Mutating a minibinder against a Pseudomonas AAA family ATPase

The target is a Pseudomonas AAA family ATPase, possibly one domain of it: MHIAIFGLSGSGKTSLTNQLTSLHPKYYGTSASKLLKEEGRPVELNSLETKGLSQNQDLLIMAYEKLKAKHTNTIVEFHAVIETNTSEFWVETTLLKQIKADVIFFIHACPSEILRRRMNDKSKQRKITTTEKISELQTKAVDHLIEAYGKEHVIILDEQYAAESITSKIL

The starting design is a 64-residue minibinder: MRLEDMTDEQLEALAQQVAAPYFYIAVERVDGGYEVYYYDDKDDYHIYFAENARELLETVVEVQ

Predicted starting complex, target first:
Amino acid sequence: MHIAIFGLSGSGKTSLTNQLTSLHPKYYGTSASKLLKEEGRPVELNSLETKGLSQNQDLLIMAYEKLKAKHTNTIVEFHAVIETNTSEFWVETTLLKQIKADVIFFIHACPSEILRRRMNDKSKQRKITTTEKISELQTKAVDHLIEAYGKEHVIILDEQYAAESITSKIL
Amino acid sequence: MRLEDMTDEQLEALAQQVAAPYFYIAVERVDGGYEVYYYDDKDDYHIYFAENARELLETVVEVQ
């Protein structure tokens, strides 16, 4: 069983993954960001001058397929959007469709709780936003996943009950 | 072509090409330089400010 968990930064995805893998040790838990770092094909500055840049397939898709081949049961956290101080960089739906999980969850968290967690983040580099903008972004993120996967393939969970809901459905 | 001979536009384009396979790296022009947005191996969110296109390329290579 290969589970994908989506949600905005500050939605509680990592705490959820850690809780689920602790309760269900047969599941290997990780994040897309960690997979990318582990798979990484670092490009050295000097090689750019001599070899040029070869085309690569999306490293995340390759890393995810490799992980699924290695582990029967996985839980992987993904981002559908990179927020910047001025814009939103959406993962293209064509790329999302290549993330072939058996089950796709979106963790919906209270916008005020997301804002509170982000404001308490040590990095504090992120520009100040509002609960209204976070609420809109969660709606956009859900709609983006539905566009990529279809409404019947995206399960939206309240963060407060997400661990119980996932355990009762598929673990 | 040598990196020292590249224009700022060429260096910026190269930085975007280097970042593209990871797609969890975003680059944005801002007043006075560039901002590089990325997640580390613990999924922590980071913003790095690069003062120029050479620093931008070096940063994108480093944060991969």

The target site offers hydrophobic side chains such as Leu48, Leu60, Ile82 and Val91, alongside polar ones such as Lys37, His79 and Thr86. All structures and binding outcomes here come from computation, not measurement. Mutations are always in the binder, and the residues they contact are the target's.

Trial 1. The mutations are Pro21 to Tyr, Tyr45 to Leu and His46 to Gln. Pro21, in the first helix, and His46 hardly reach the target; Tyr45, in the third strand, hydrogen-bonds to the Glu83 backbone and contacts Arg126. Computed binding goes up, making this the running best. Tyr21 lies against Val43, Leu53, Gln55, Asp58 and Leu59, with a backbone hydrogen bond to Leu59, while Leu45 meets Ile82. Added packing probably helps, though no mutation is tested alone.

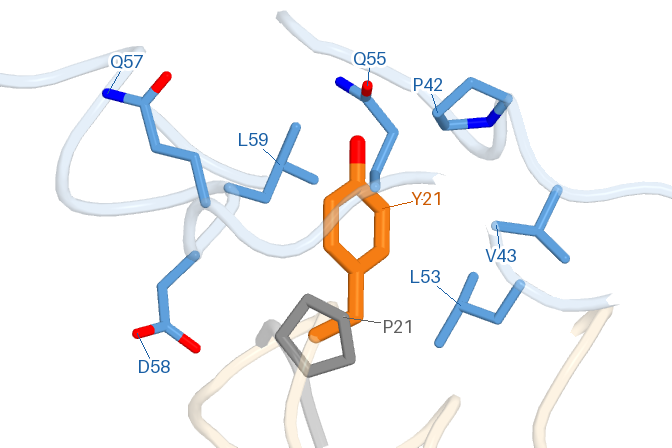
Pro21 to Tyr near target Val43 and Leu59, with the old side chain gray, the new one orange and target residues blue. Each close-up shows one of several predicted models, with close polar atoms joined by dashes; the text counts only contacts that most of the models share.

Trial 2. Leu14 to Val, Ala20 to Pro and Tyr37 to Glu come together. Leu14 contacts Leu48, Ala20 grazes Asp58, and Tyr37, in the second strand, touches Thr84 and hydrogen-bonds to Asn85. Computed binding goes down sharply, and no reliable complex emerges. Lost packing or a proline-distorted helix could be responsible.

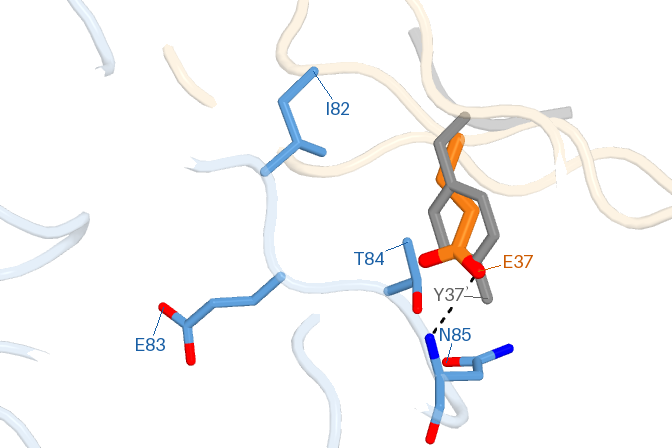
Tyr37 to Glu beside target Thr84 and Asn85.

Trial 3. This trial combines Phe23 to Asp, Tyr24 to Gly and Val27 to Phe. Loop residues Phe23 and Tyr24 both cover target Leu60 and Val91, while Val27 skims Phe89. The set is predicted to impair binding severely. The binder cannot be placed confidently, plausibly because aspartate and glycine cannot replace two rings on a hydrophobic patch.

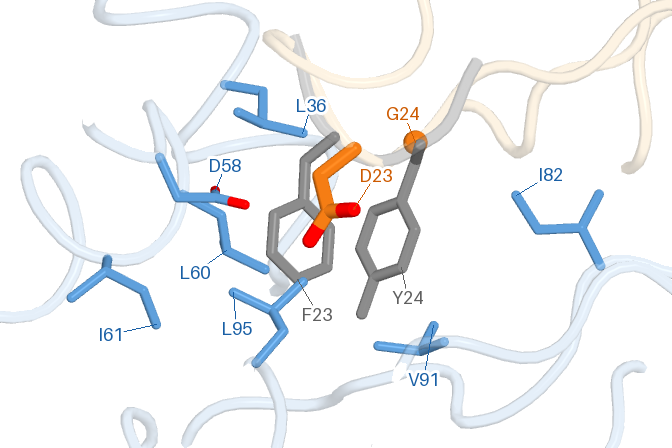
Phe23 to Asp and Tyr24 to Gly near target Leu60, Val91 and Leu95.

Trial 4. Tyr22 to Phe alters a first-helix residue that contacts Arg41, Pro42, Val43 and Leu59 and hydrogen-bonds to the Val43 backbone. Computed binding goes down. Phe22 keeps most of the packing but loses Arg41 and the hydrogen bond, suggesting that the hydroxyl matters.

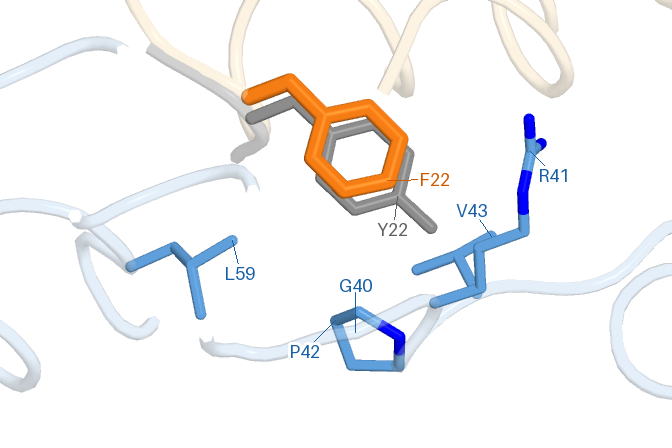
Tyr22 to Phe beside target Pro42, Val43 and Leu59.

Trial 5. Tyr22 to Ile accompanies Tyr37 to Gly and Asp40 to Phe. The tyrosines hydrogen-bond to target Val43 and Asn85 respectively; Asp40 brushes Ser33 and Lys37. Computed binding goes down steeply, leaving no dependable pose. Losing both rings may explain this, and glycine may also weaken the second strand.

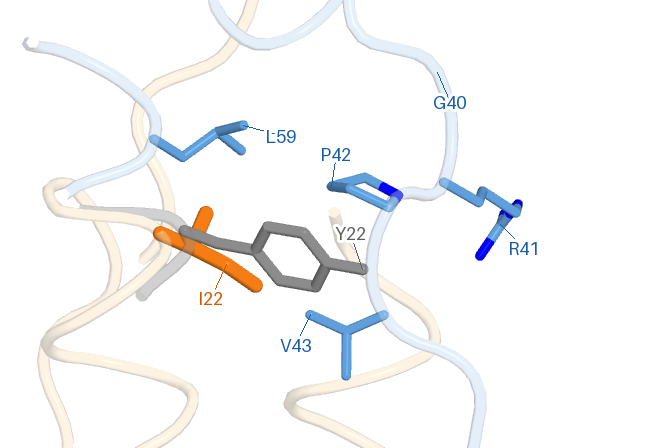
Tyr22 to Ile near target Arg41, Val43 and Leu59.

Trial 6. The mutations are Asp43 to His, Asp44 to Ser and Glu62 to Phe. In the third strand, Asp43 hydrogen-bonds to Ser33 and His79, and Asp44 forms a salt bridge with Lys124; Glu62 grazes Arg41. They are predicted to impair binding greatly. His43 still bonds to His79, but the Ser33 bond and salt bridge vanish. These losses may outweigh any relief of repulsion from target Glu77 and Asp121.

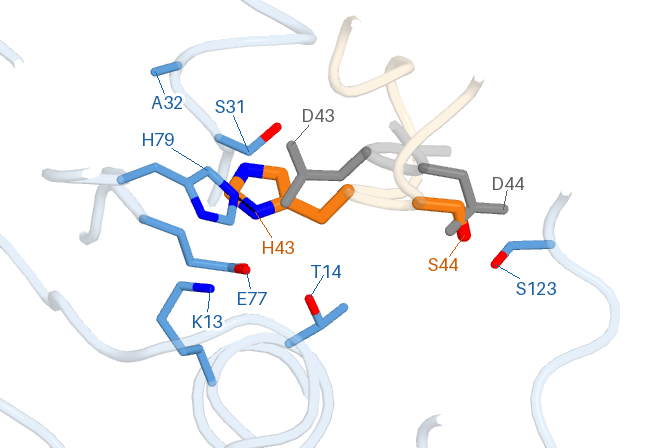
Asp43 to His and Asp44 to Ser near target Glu77, His79 and Ser123.

Trial 7. Ala20 to Pro is tried alone, at a position scarcely touching Asp58. Computed binding goes down. Pro20 is equally peripheral, but binder Tyr22 loses its bond to target Val43. Proline lacks a backbone amide hydrogen and probably disturbs the helix. The larger drop in trial 2 suggests that its other mutations also contribute.

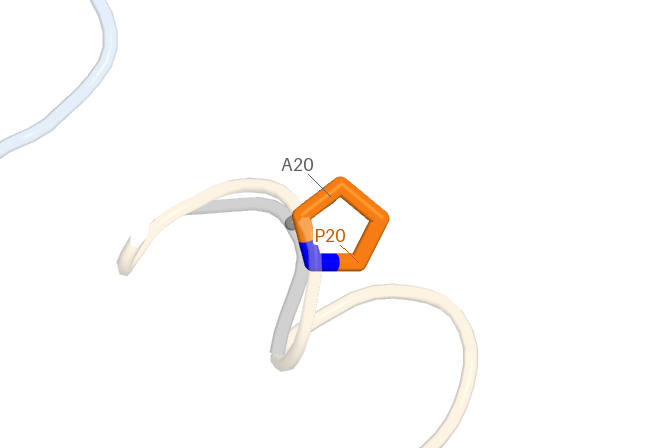
Ala20 to Pro, with no target residue close enough to draw.

Trial 8. Phe23 to Tyr is paired with Asp44 to Tyr. Phe23 contacts Asp58, Leu60, Ile61, Val91 and Leu95, while Asp44 pairs with Lys124. The combination is predicted to impair binding. Tyr23 loses Asp58 and Ile61, and Tyr44 trades the salt bridge for contact with Ser123. Either a hydroxyl in hydrophobic surroundings or the missing charge could be the cause.

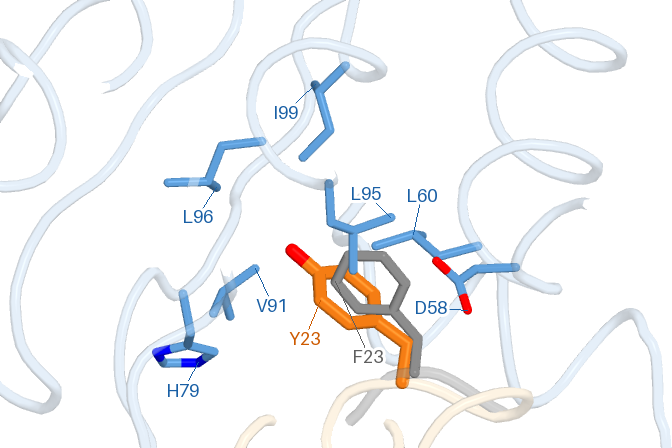
Phe23 to Tyr among target Leu60, Val91 and Leu95.

Trial 9. Met1 to His joins Tyr39 to Ser and Asp43 to Gln. Met1 grazes Glu49, Tyr39 rests on His79 and Ile82, and Asp43 bonds to Ser33 and His79. Computed binding goes down. Ser39 now hydrogen-bonds to His79, and Gln43 to Lys13 and Arg126, but these bonds apparently do not compensate for the lost ring and original bonds.

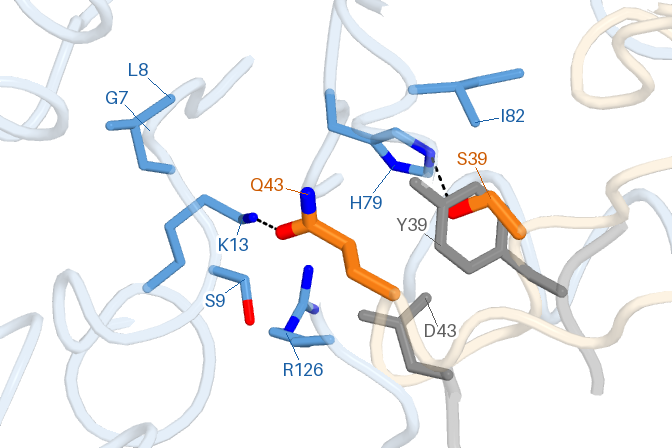
Asp43 to Gln and Tyr39 to Ser near target Lys13, His79 and Ile82, with the old binder overlaid on the new pose.

Trial 10. Asp41 to Ala changes a loop residue lying against target Lys37. It is predicted to improve binding and joins the running best. Ala41 makes little contact, but binder Glu62, Val63 and Gln64 gain hydrogen bonds to target Arg41, Lys37 and Leu36 respectively, while some earlier Arg41 and Lys37 contacts go. The smaller side chain may let the binder's C-terminus settle better.

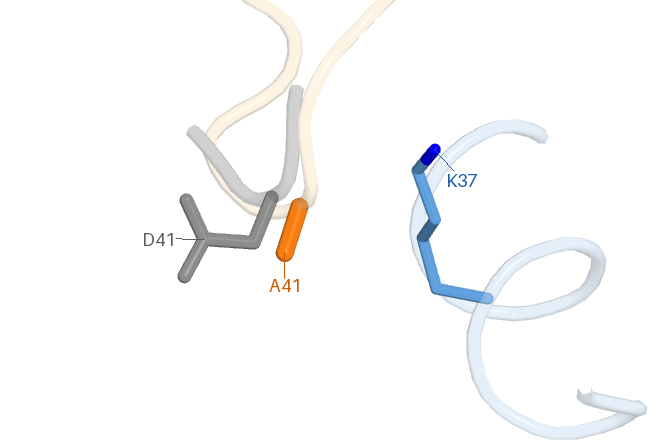
Asp41 to Ala beside target Lys37.

Trial 11. Val63 to Leu enlarges a second-helix residue whose backbone bonds to Lys37. Computed binding goes down sharply. Leu63 loses that bond and only skims Arg41, and binder Tyr39 also loses its bond to Lys37. The longer side chain may not fit this arrangement.

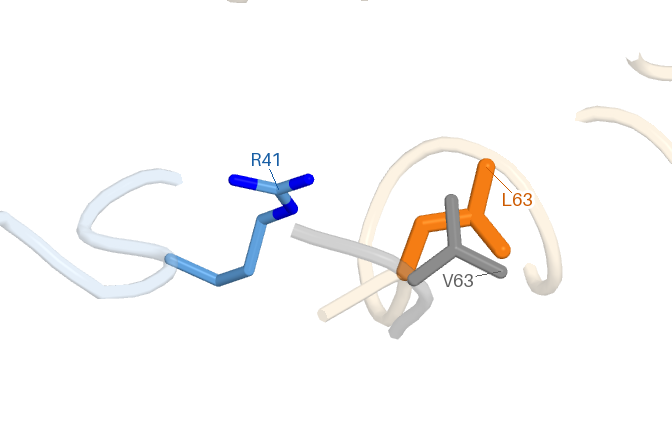
Val63 to Leu beside target Arg41.

Trial 12. Arg2 to Pro comes with Glu28 to Arg. Arg2 brushes Glu49; Glu28, in the first strand, hydrogen-bonds to Thr84 and Thr86 and contacts Phe89. Computed binding goes up, and both enter the running best. Arg28 keeps Thr86 and Phe89, while binder Tyr37 gains Phe89 but loses its Asn85 bonds. These contacts do not clearly explain the gain.

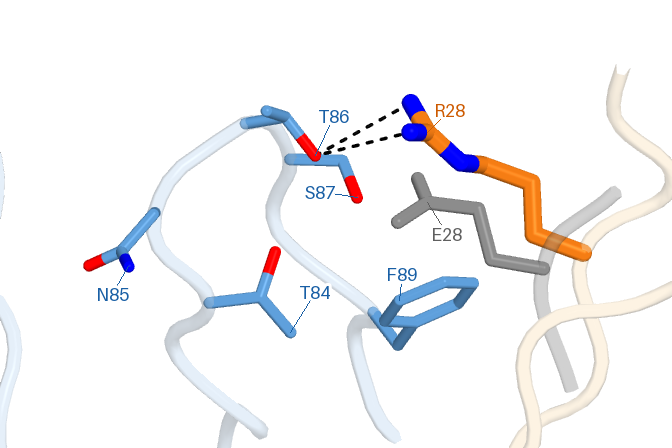
Glu28 to Arg near target Thr84, Thr86 and Phe89.

Trial 13. Tyr22 to Trp replaces the ring that contacts Pro42, Val43 and Leu59. It is predicted to impair binding severely. Trp22 reaches Leu36 but loses Val43, including the hydrogen bond. As with phenylalanine, the missing hydroxyl probably matters, and extra bulk may displace neighbouring contacts.

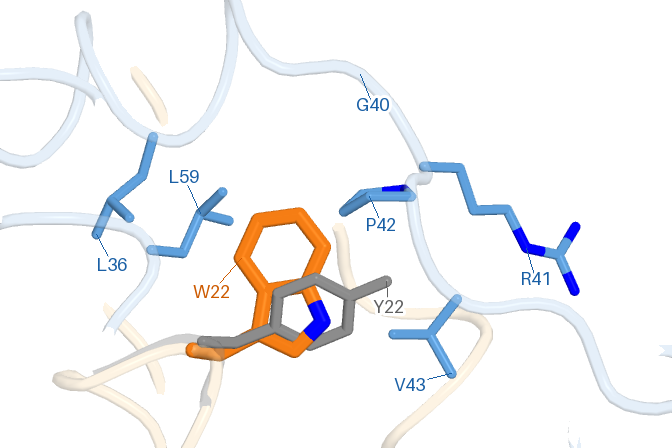
Tyr22 to Trp near target Leu36, Pro42 and Val43.

Trial 14. Tyr21 to Ala changes a residue now touching Pro42, Val43, Gln55, Gln57, Asp58 and Leu59. Computed binding goes down steeply. Ala21 merely grazes Asp58, and the backbone bond to Leu59 disappears. This single mutation suggests that the ring is a major anchor.

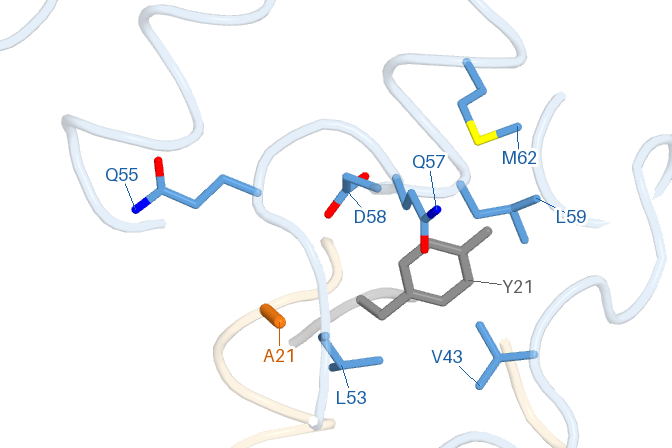
Tyr21 to Ala near target Val43, Asp58 and Leu59.

Trial 15. The mutations are Tyr21 to Gln, Ala26 to Trp and Asp40 to Thr. Tyr21 spans target Val43 and Leu59, Ala26 contacts Phe89, and Asp40 is peripheral. Computed binding goes down greatly, with no trustworthy pose. Lost aromatic packing, crowding by tryptophan, or both may be responsible.

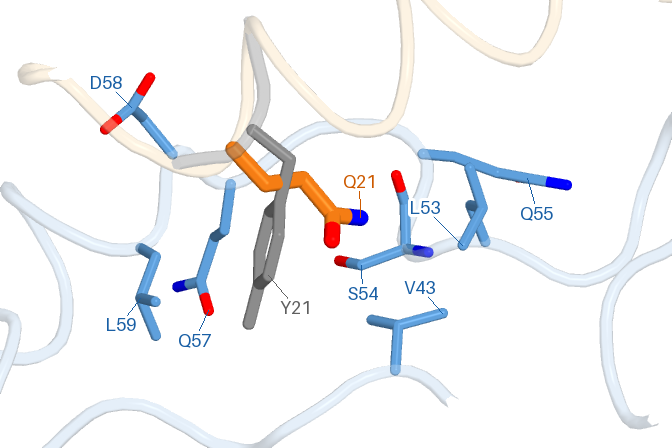
Tyr21 to Gln near target Val43, Gln55 and Leu59.

Trial 16. Gln17 to Val accompanies Phe23 to Ile and Tyr24 to Val. Gln17 skims Leu53, both rings cover Leu60 and Val91, and Tyr24 hydrogen-bonds to the His79 backbone. The set is predicted to impair binding severely, and the binder's placement is uncertain. Together with trial 3, this suggests that the loop needs aromatic shape as well as hydrophobicity, though neither trial isolates it.

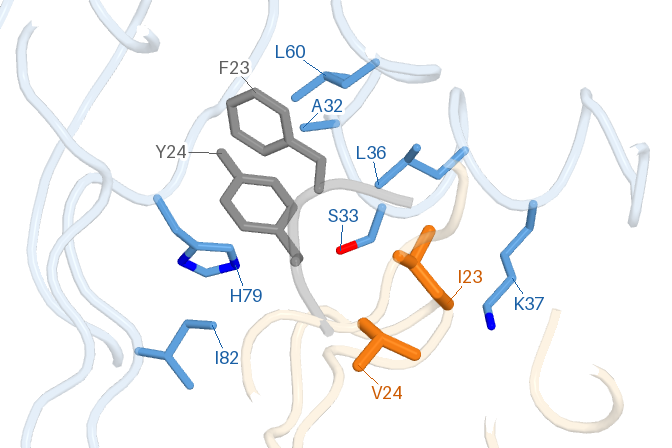
Phe23 to Ile and Tyr24 to Val near target Leu36, Leu60 and His79, with the variant overlaid on the earlier pose.

The overall best comes from trial 12 and is predicted to bind far better than the start. It carries Arg2 to Pro, Pro21 to Tyr, Glu28 to Arg, Asp41 to Ala, Tyr45 to Leu and His46 to Gln: MPLEDMTDEQLEALAQQVAAYYFYIAVRRVDGGYEVYYYDAKDDLQIYFAENARELLETVVEVQ

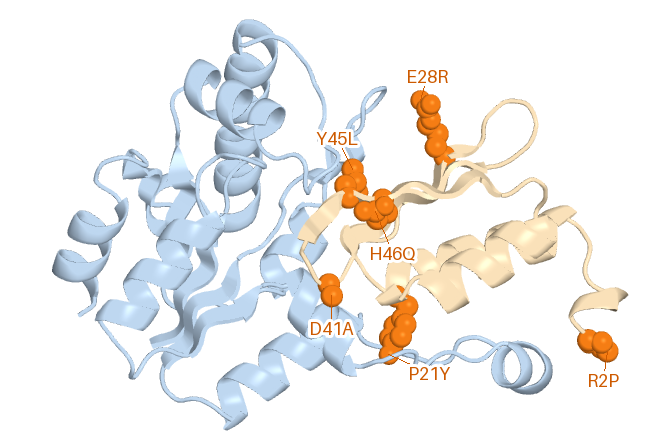
The final complex, with the target pale blue, the binder pale orange and side chains that differ from the start as orange spheres.

The predictions favor an aromatic run at binder positions 21 to 24. Tyr21 packs against target Val43 and Leu59, and Tyr22 hydrogen-bonds to the Val43 backbone; single mutations support both. Phe23 and Tyr24 cover the hydrophobic patch around target Leu60 and Val91. Around this core, the predictions favor alanine at binder position 41 and valine at 63. Combined mutations, which are weaker evidence, support keeping binder Tyr37 and Tyr39 for packing, Asp43 for target Ser33 and His79, and Asp44 for target Lys124. The predictions disfavor proline at binder position 20, extra bulk at 22 or 63, and exchanging the central rings for smaller side chains.